The target is a DUF4178 domain-containing protein from Flavobacteriaceae.

Target sequence: MFGKKEIFKLDKLKEGFTFKLKKAIWRISEIAEYDWNGDGRSIEYILKSEKSEEAFLEVEVLKGDYEIYFSKAISLDDYILRDAINTEEVIVFNDQFFLEEHYKGAYKNLTNRGSWENLKSYMFYNKSDDVLTIEDWGDGKYEVFYGEEIKTKSIKKITPN

Starting minibinder sequence: EPEYLLLTEILEPEYAPIVIRVLTRRFGVPRSDLGSAEERRRAVRALPAEDRMEVYRRVAALA

Backbone model:
């Protein structure tokens, strides 16, 4: 006798949930939200592996579809980031990236009950569709992420806390 | 003078006719899949990176 299969919506996961992705088990440690001022909203899961590695899963909900990004934070010198934004291109890891998208919006960490903080986001792509995301938080503060878009089916064995 | 326009820029309503023309004529995308900005975004995003850049450059040249 088959029991009812539990269906989890990727934008409705909770802290402590785990899932398998890229041959690792990830636990959701924090949840945040982006609001792109009419250009969309997305949910960000801050992930920890069993080895305490940090990663990020961003789930953008579009009408009738999900866009899902898996990334890790990287460090680049500020002058590289400013030049990339101004020239709309950058070389990272010996590969050329071109700017394709930018958004203005705000971010709130829901787990920490934080305030909405303004940012601009710039998404660059290389020929292999790797994604370099530069977030400009103002006052010379940047966050940079390197990752890729993934398919929903790549996320497996979602398990509640 | 920009060599290409960004995806975010070409999704503005003013570029819709040019984007539809490029996608239908050069890439064979059905016009029925291009009625909204969201549909046009998805059609462009489904292309390989080199083809996306071709779209951006061609739209910029025709603007």
């Amino acid at each position: 006798m088959f029991g009812k299969k539990e269906i989890f919506k990727l934008d409705k996961l909770k802290e402590g949930f785990t899932f398998k992705l890229k041959k690792a088990i990830w636990r959701i440690s924090e949840i945040a939200e982006y609001d792109w001022n009419g250009d969309g909203r997305s949910i960000e899961y801050i992930l920890k592996s069993e080895k305490s590695e940090e990663a990020f899963l961003e789930v953008e909900v579009l009408k009738g579809d999900y866009e899902i990004y898996f990334s890790k934070a990287i460090s680049l010198d500020d002058y590289i980031l400013r030049d990339a934004i101004n020239t709309e291109e950058v070389i990272v890891f010996n590969d050329q990236f071109f700017l394709e998208e930018h958004y203005k919006g705000a971010y709130k960490n829901l787990t920490n009950r934080g305030s909405w903080e303004n940012l601009k986001s710039y998404m660059f792509y290389n020929k292999s569709d790797d994604v370099l995301t530069i977030e400009d938080w103002g006052d010379g503060k940047y966050e940079v992420f390197y990752g890729e878009e993934i398919k929903t089916k790549s996320i497996k064995k979602i398990t509640p806390n | 003078e920009p060599e290409y326009l960004l995806l975010t820029e070409i999704l503005e309503p003013e570029y819709a006719p040019i984007v539809i023309r490029v996608l239908t004529r050069r890439f064979g995308v059905p016009r029925s899949d291009l009625g909204s900005a969201e549909e046009r975004r998805r059609a462009v995003r489904a292309l390989p990176a080199e083809d996306r850049m071709e779209v951006y450059r061609r739209v910029a040249a025709l603007a």

All structures and binding outcomes described here are computed predictions, not experimental measurements.

What does E38N/R41E do in the binder's third helix? The modelled interaction gets far weaker, and the starting design stays the parent. In that design, binder E38 rests against target K63, while binder R41 forms salt bridges with target E67 and E101. The variant has no reliable placement on the target. Putting a negative charge beside those glutamates is a plausible cause, though this step cannot separate the two mutations.

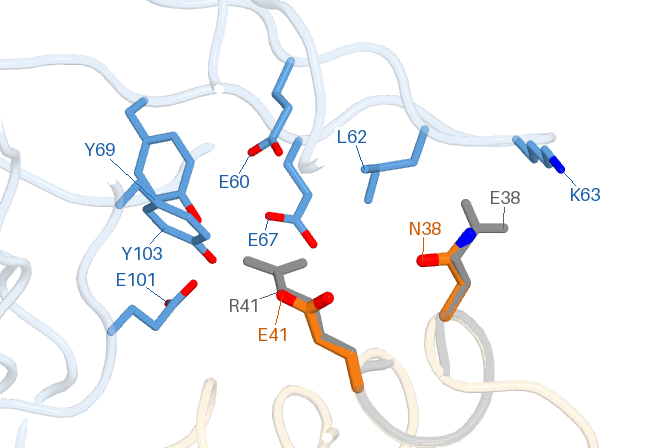
E38N/R41E is laid onto the parent's pose, with old side chains in gray, new ones in orange and target residues, including K63, E67 and E101, in blue. Each close-up shows one of several predicted models, with close polar atoms joined by dashes; only those that persist from model to model count as bonds in the text.

How does the binder fare with L7I/Y56L? It is predicted to bind far worse, so the pair is dropped. Binder L7 makes a backbone-to-backbone hydrogen bond with target E100 and touches target E101, and binder Y56 lies against E100 and hydrogen-bonds to it. After the mutations, the bound arrangement is uncertain. Leucine lacks tyrosine's hydroxyl and isoleucine branches closer to the backbone than leucine, so either could disturb the hold on this target strand.

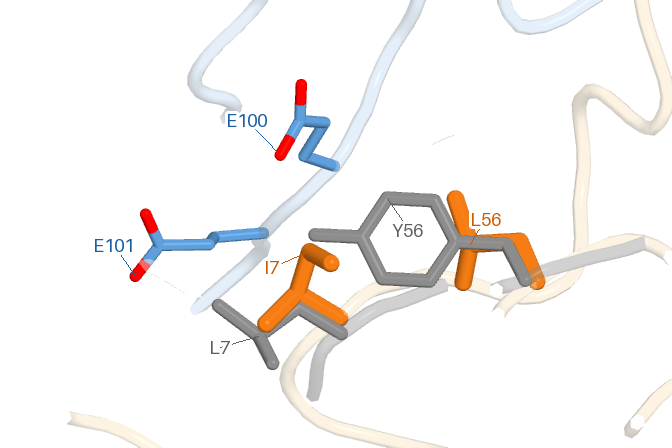
L7I/Y56L is overlaid on the parent's pose beside target E100 and E101.

What if E38K reverses a charge in the third helix? The result is a predicted gain, and this variant becomes the parent. The old glutamate touches target K63, whereas the lysine has no steady partner in this model, so direct contacts do not explain the improvement. A positive charge may simply suit a neighborhood that includes target D39 and E60.

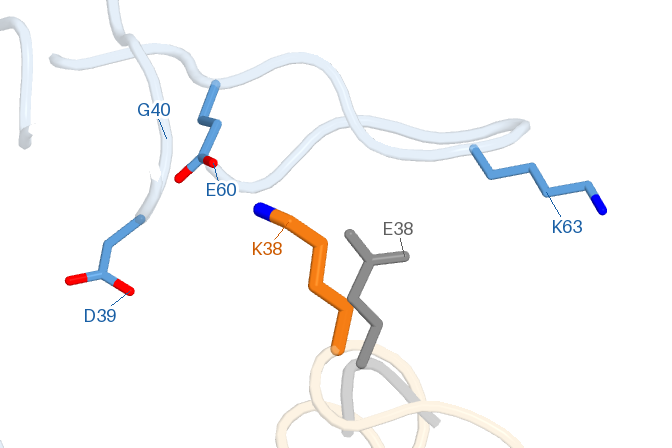
E38K is shown with target D39, G40, E60 and K63.

What follows when R41M replaces an arginine with a long, neutral side chain? Predicted binding is weaker, and R41 stays. The methionine leans on target L62 but cannot make the salt bridges to target E67 and E101. Nearby, binder R45 leaves target Y125 and E149 to touch E67, and binder T8 trades its backbone bond with target E100 for packing against E101 and Y103. The new packing apparently does not repay the lost polar contacts.

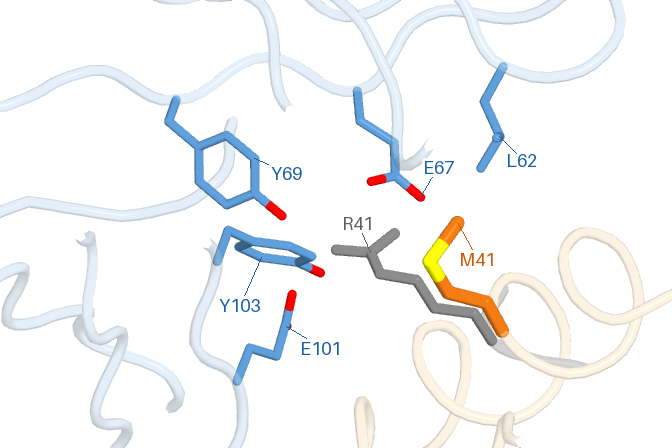
R41M appears among target L62, E67, Y69, E101 and Y103.

What does L7I do by itself? It brings a predicted loss and is not kept. Isoleucine preserves leucine's backbone bond with target E100 and its contact with target E101. However, the neighboring binder T8 loses its own backbone bond to E100 while settling against target E101 and Y103, and binder R42 gains a salt bridge to target D65. Branching next to the backbone may nudge this stretch out of its best alignment.

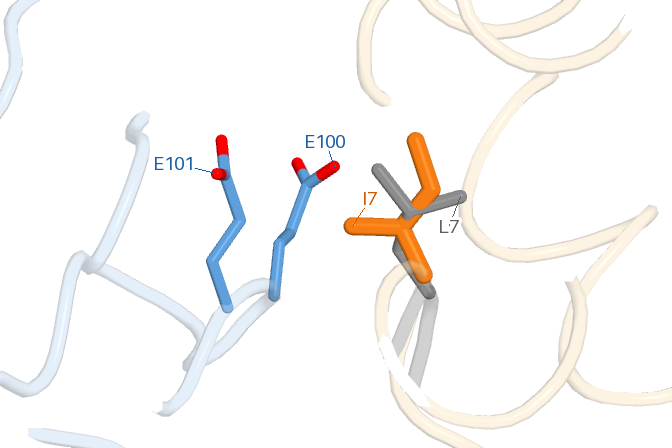
L7I is drawn next to target E100 and E101.

How does R52Q, in the fourth helix, affect the design? The predicted loss is large, and the parent is unchanged. Binder R52 forms salt bridges with target E100 and D129, and with glutamine there the model finds no dependable binding position. Glutamine is polar but shorter and uncharged, which suggests that this site needs arginine's charge, its reach or both.

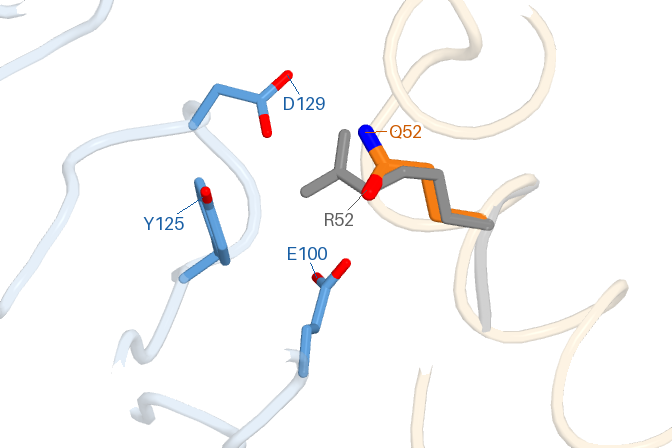
R52Q is placed on the parent's pose near target E100, Y125 and D129.

What happens when R45A trims a third-helix side chain to a methyl group? Predicted binding is far weaker, so the mutation is discarded. In the parent, binder R45 lies against target Y125 and pairs with the charge of target E149. Alanine offers neither a long packing surface nor a charge, which may be why the variant cannot be placed with confidence.

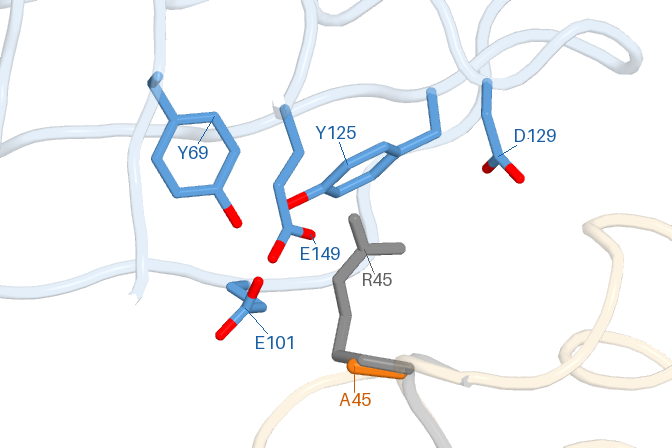
R45A is superimposed on the parent's pose, with target residues including Y125, D129 and E149.

How does an aromatic ring fare at binder position 7, with L7F? The modelled interaction gets much weaker, and leucine remains. The parent's backbone bond to target E100 and packing against target E101 give way to an uncertain pose. The rigid, larger ring may be hard to accommodate where the two backbones approach so closely.

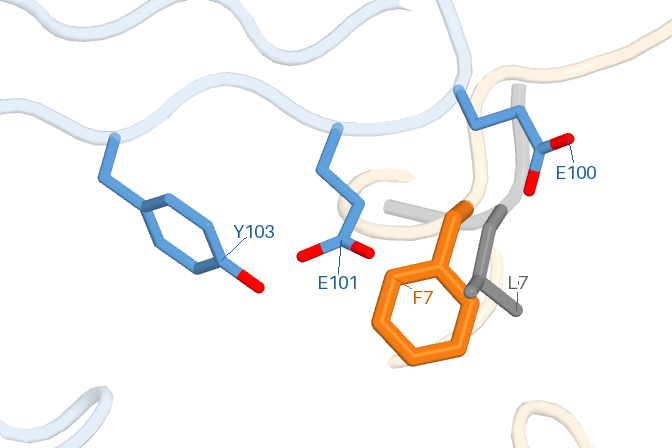
L7F is shown alongside target E100, E101 and Y103.

What about R45Q, which puts a polar amide in the third helix? This variant is predicted to bind far worse and is set aside. No convincing complex emerges once arginine's contacts with target Y125 and E149 are removed. Since glutamine and alanine both give large predicted losses, the position probably needs a long, positively charged side chain, and polarity alone seems insufficient.

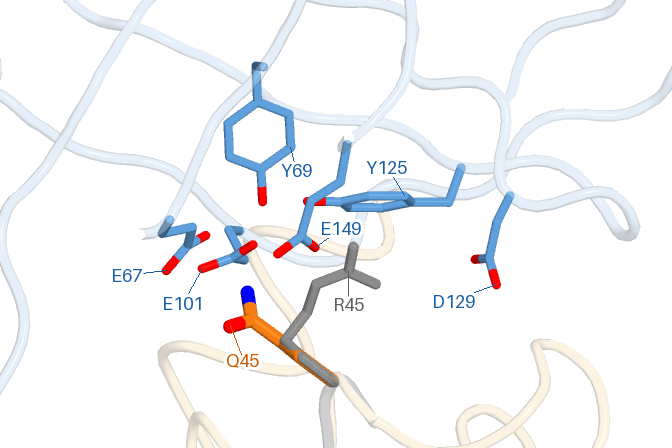
R45Q is laid over the parent's pose among target residues including E67, Y125, D129 and E149.

What comes of T8H in the first helix? The step gives a predicted loss, so T8 is retained. The threonine residue hydrogen-bonds to the backbone of target E100 and H102. Histidine touches target E101 and H102 but loses those bonds, while binder R42 picks up a salt bridge with target D65. A small polar residue seems better suited than a ring to this exposed target backbone.

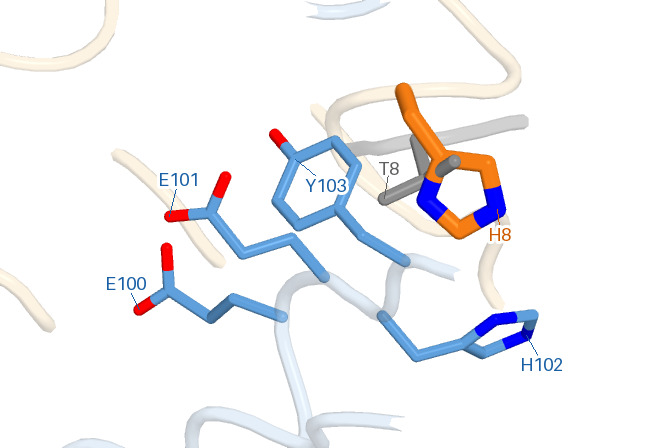
T8H appears with target E100, E101, H102 and Y103.

Does V19L, in the second helix, make a difference? Predicted binding is about the same, and the parent keeps valine. Neither residue makes a lasting contact with the target. The binder appears to tolerate a slightly larger hydrophobic side chain here without benefiting from it.

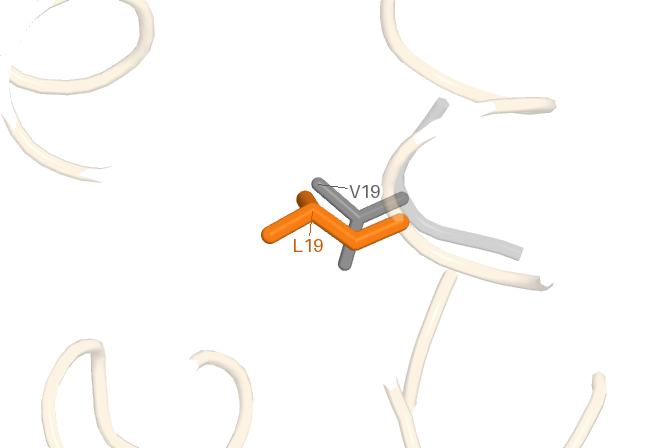
V19L is shown with no target residue close enough to draw.

What does L7N do, offering a polar side chain of roughly leucine's shape? It produces a large predicted loss and is dropped. Where leucine sits against target E101 and bonds to the backbone of E100, asparagine leaves the binder without a well-defined pose. Taken with isoleucine and phenylalanine, this suggests that hydrophobic character and shape both matter at binder position 7.

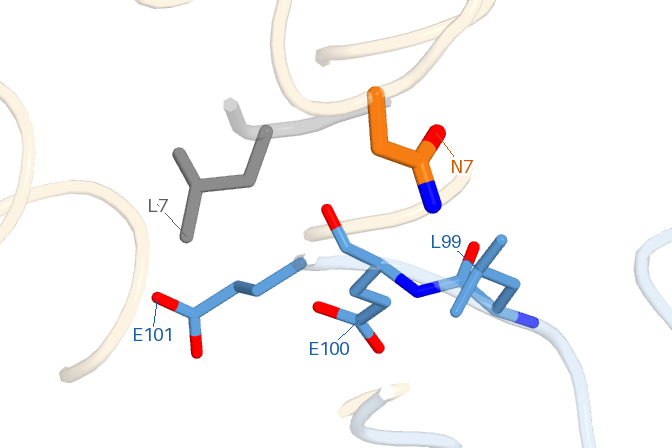
L7N is overlaid on the parent's pose by target L99, E100 and E101.

How does the design respond to L6R/R52Y? Its predicted binding is far weaker, and neither mutation is carried forward. In the parent, binder L6 nestles against target L99 and E100, and binder R52 bridges target E100 and D129. The variant's placement is unreliable. Losing the charge at position 52 could be enough, as R52Q suggests, but the contribution of L6R is not isolated.

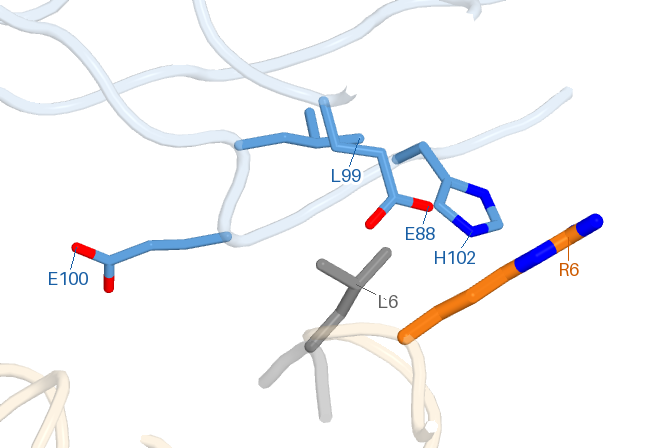
L6R is set on the parent's pose near target E88, L99, E100 and H102.

What if L7V shortens the side chain while keeping it hydrophobic? The modelled interaction gets weaker, so L7 stays. Valine retains the backbone bond to target E100 and the contact with target E101. As with isoleucine, binder T8 loses its backbone bond to E100 and gains packing against target E101 and Y103, and here binder R42 also touches target E67. Both replacements branch at the beta carbon, a shape this helical position may tolerate poorly.

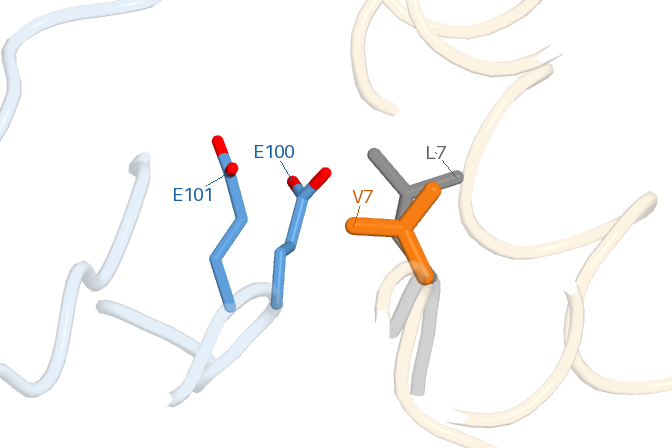
L7V is drawn beside target E100 and E101.

What is the effect of Y4R, in the loop near the binder's N terminus? The variant is predicted to bind better and becomes the parent, with K38 retained. Tyrosine and arginine alike hydrogen-bond to the backbone of target E88 and L99, so the contacts do not account for the gain. Added positive charge near an acidic surface is one possible reason.

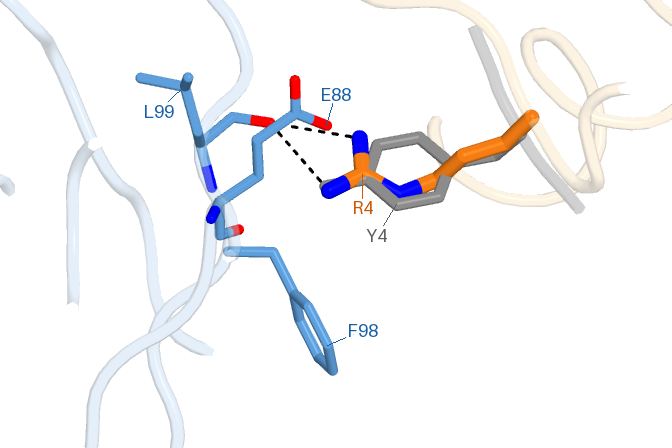
Y4R is shown with target E88, F98 and L99.

What does E14P/R25E do in the second helix? Predicted binding is stronger, and both mutations join the parent. Neither position has a steady target contact before or after, though binder T8 gains packing against target E101 and Y103, this time without losing its backbone bond. The effect may be indirect, perhaps through the shape or rigidity of the binder's fold, and neither mutation can be credited alone.

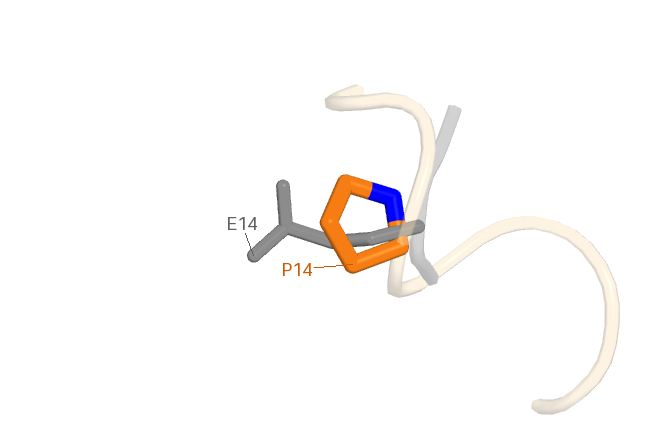
E14P appears with no target residue near enough to be drawn.

How does S32A, which removes a hydroxyl from a binder loop, play out? The modelled interaction is essentially unchanged, and the parent keeps serine. Neither serine nor alanine consistently touches the target, so the hydroxyl seems to matter little for predicted binding.

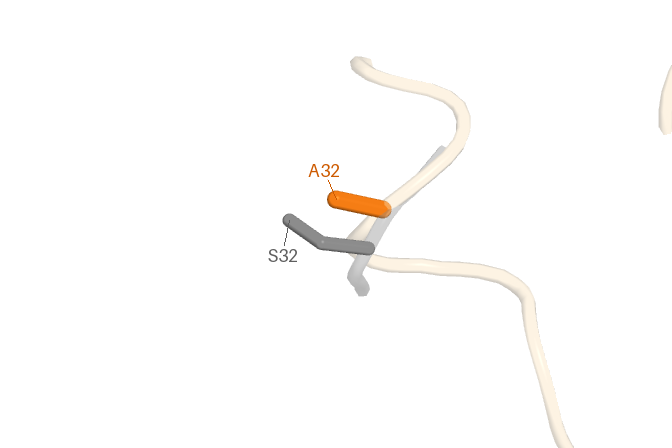
S32A is pictured without target residues, as none lies close enough.

What happens with R4L/L6A in the N-terminal loop? There is a large predicted loss, and the parent stands. Binder R4, which in this parent hydrogen-bonds to the backbone of target L99, becomes a leucine with no stable partner. At binder position 6, alanine still touches target E100 but no longer reaches L99, and binder M53 also loses contact with target F98. Together the mutations appear to loosen this end of the interface, though their separate shares are unknown.

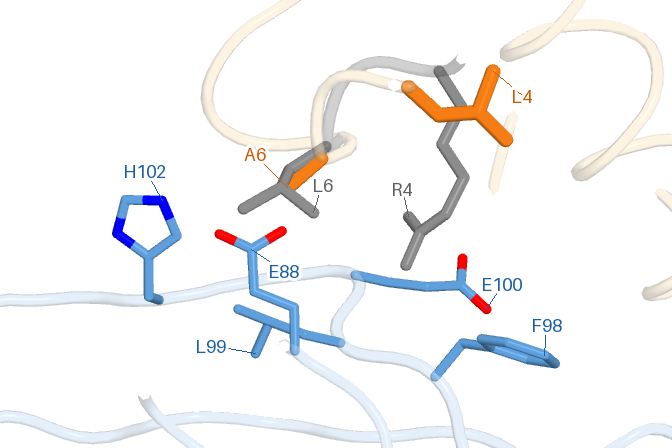
R4L/L6A is shown with target E88, F98, L99, E100 and H102.

The best design overall carries Y4R/E14P/R25E/E38K. It is predicted to bind far better than the starting design, and its interface is modelled with confidence.

Final sequence: EPERLLLTEILEPPYAPIVIRVLTERFGVPRSDLGSAKERRRAVRALPAEDRMEVYRRVAALA

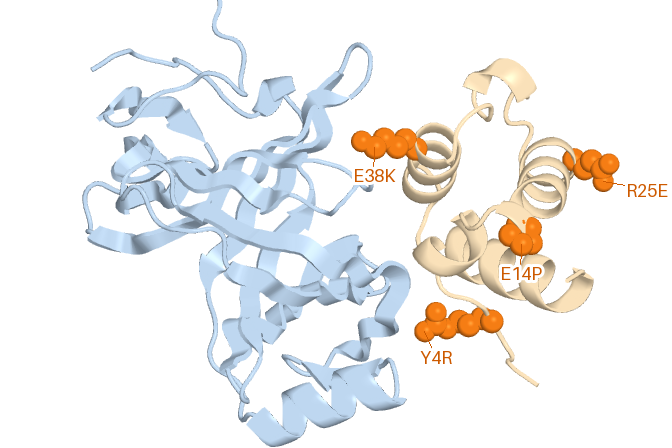
The whole final complex is shown with the target in pale blue, the binder in pale orange and the side chains that differ from the start as orange spheres.

The predictions favor a binder that meets this target's acidic surface with long, positively charged side chains. In the final model, binder R41 pairs with target E67 and E101, R45 with target D129 and E149, and R52 with target E100 and D129. Every tested variant that replaces one of these arginines is predicted to bind worse. Lysine is favored over glutamate at binder position 38, where it reaches target E60 in the final complex, and arginine over tyrosine at position 4. Binder R42, which is never varied, adds salt bridges to target E67 and E149.

They also favor a close fit along the target strand from F98 to Y103. Binder L7 and T8 bond to its backbone, with leucine preferred over every alternative tried at position 7 and threonine over histidine at position 8. Binder L6, M53 and Y56 supply packing along the same strand, and Y56 adds a hydrogen bond, although none of these is tested alone. For stronger predicted binding, avoid neutral or acidic replacements for the interface arginines, beta-branched, aromatic or polar residues at position 7, and giving up R4 and L6 together.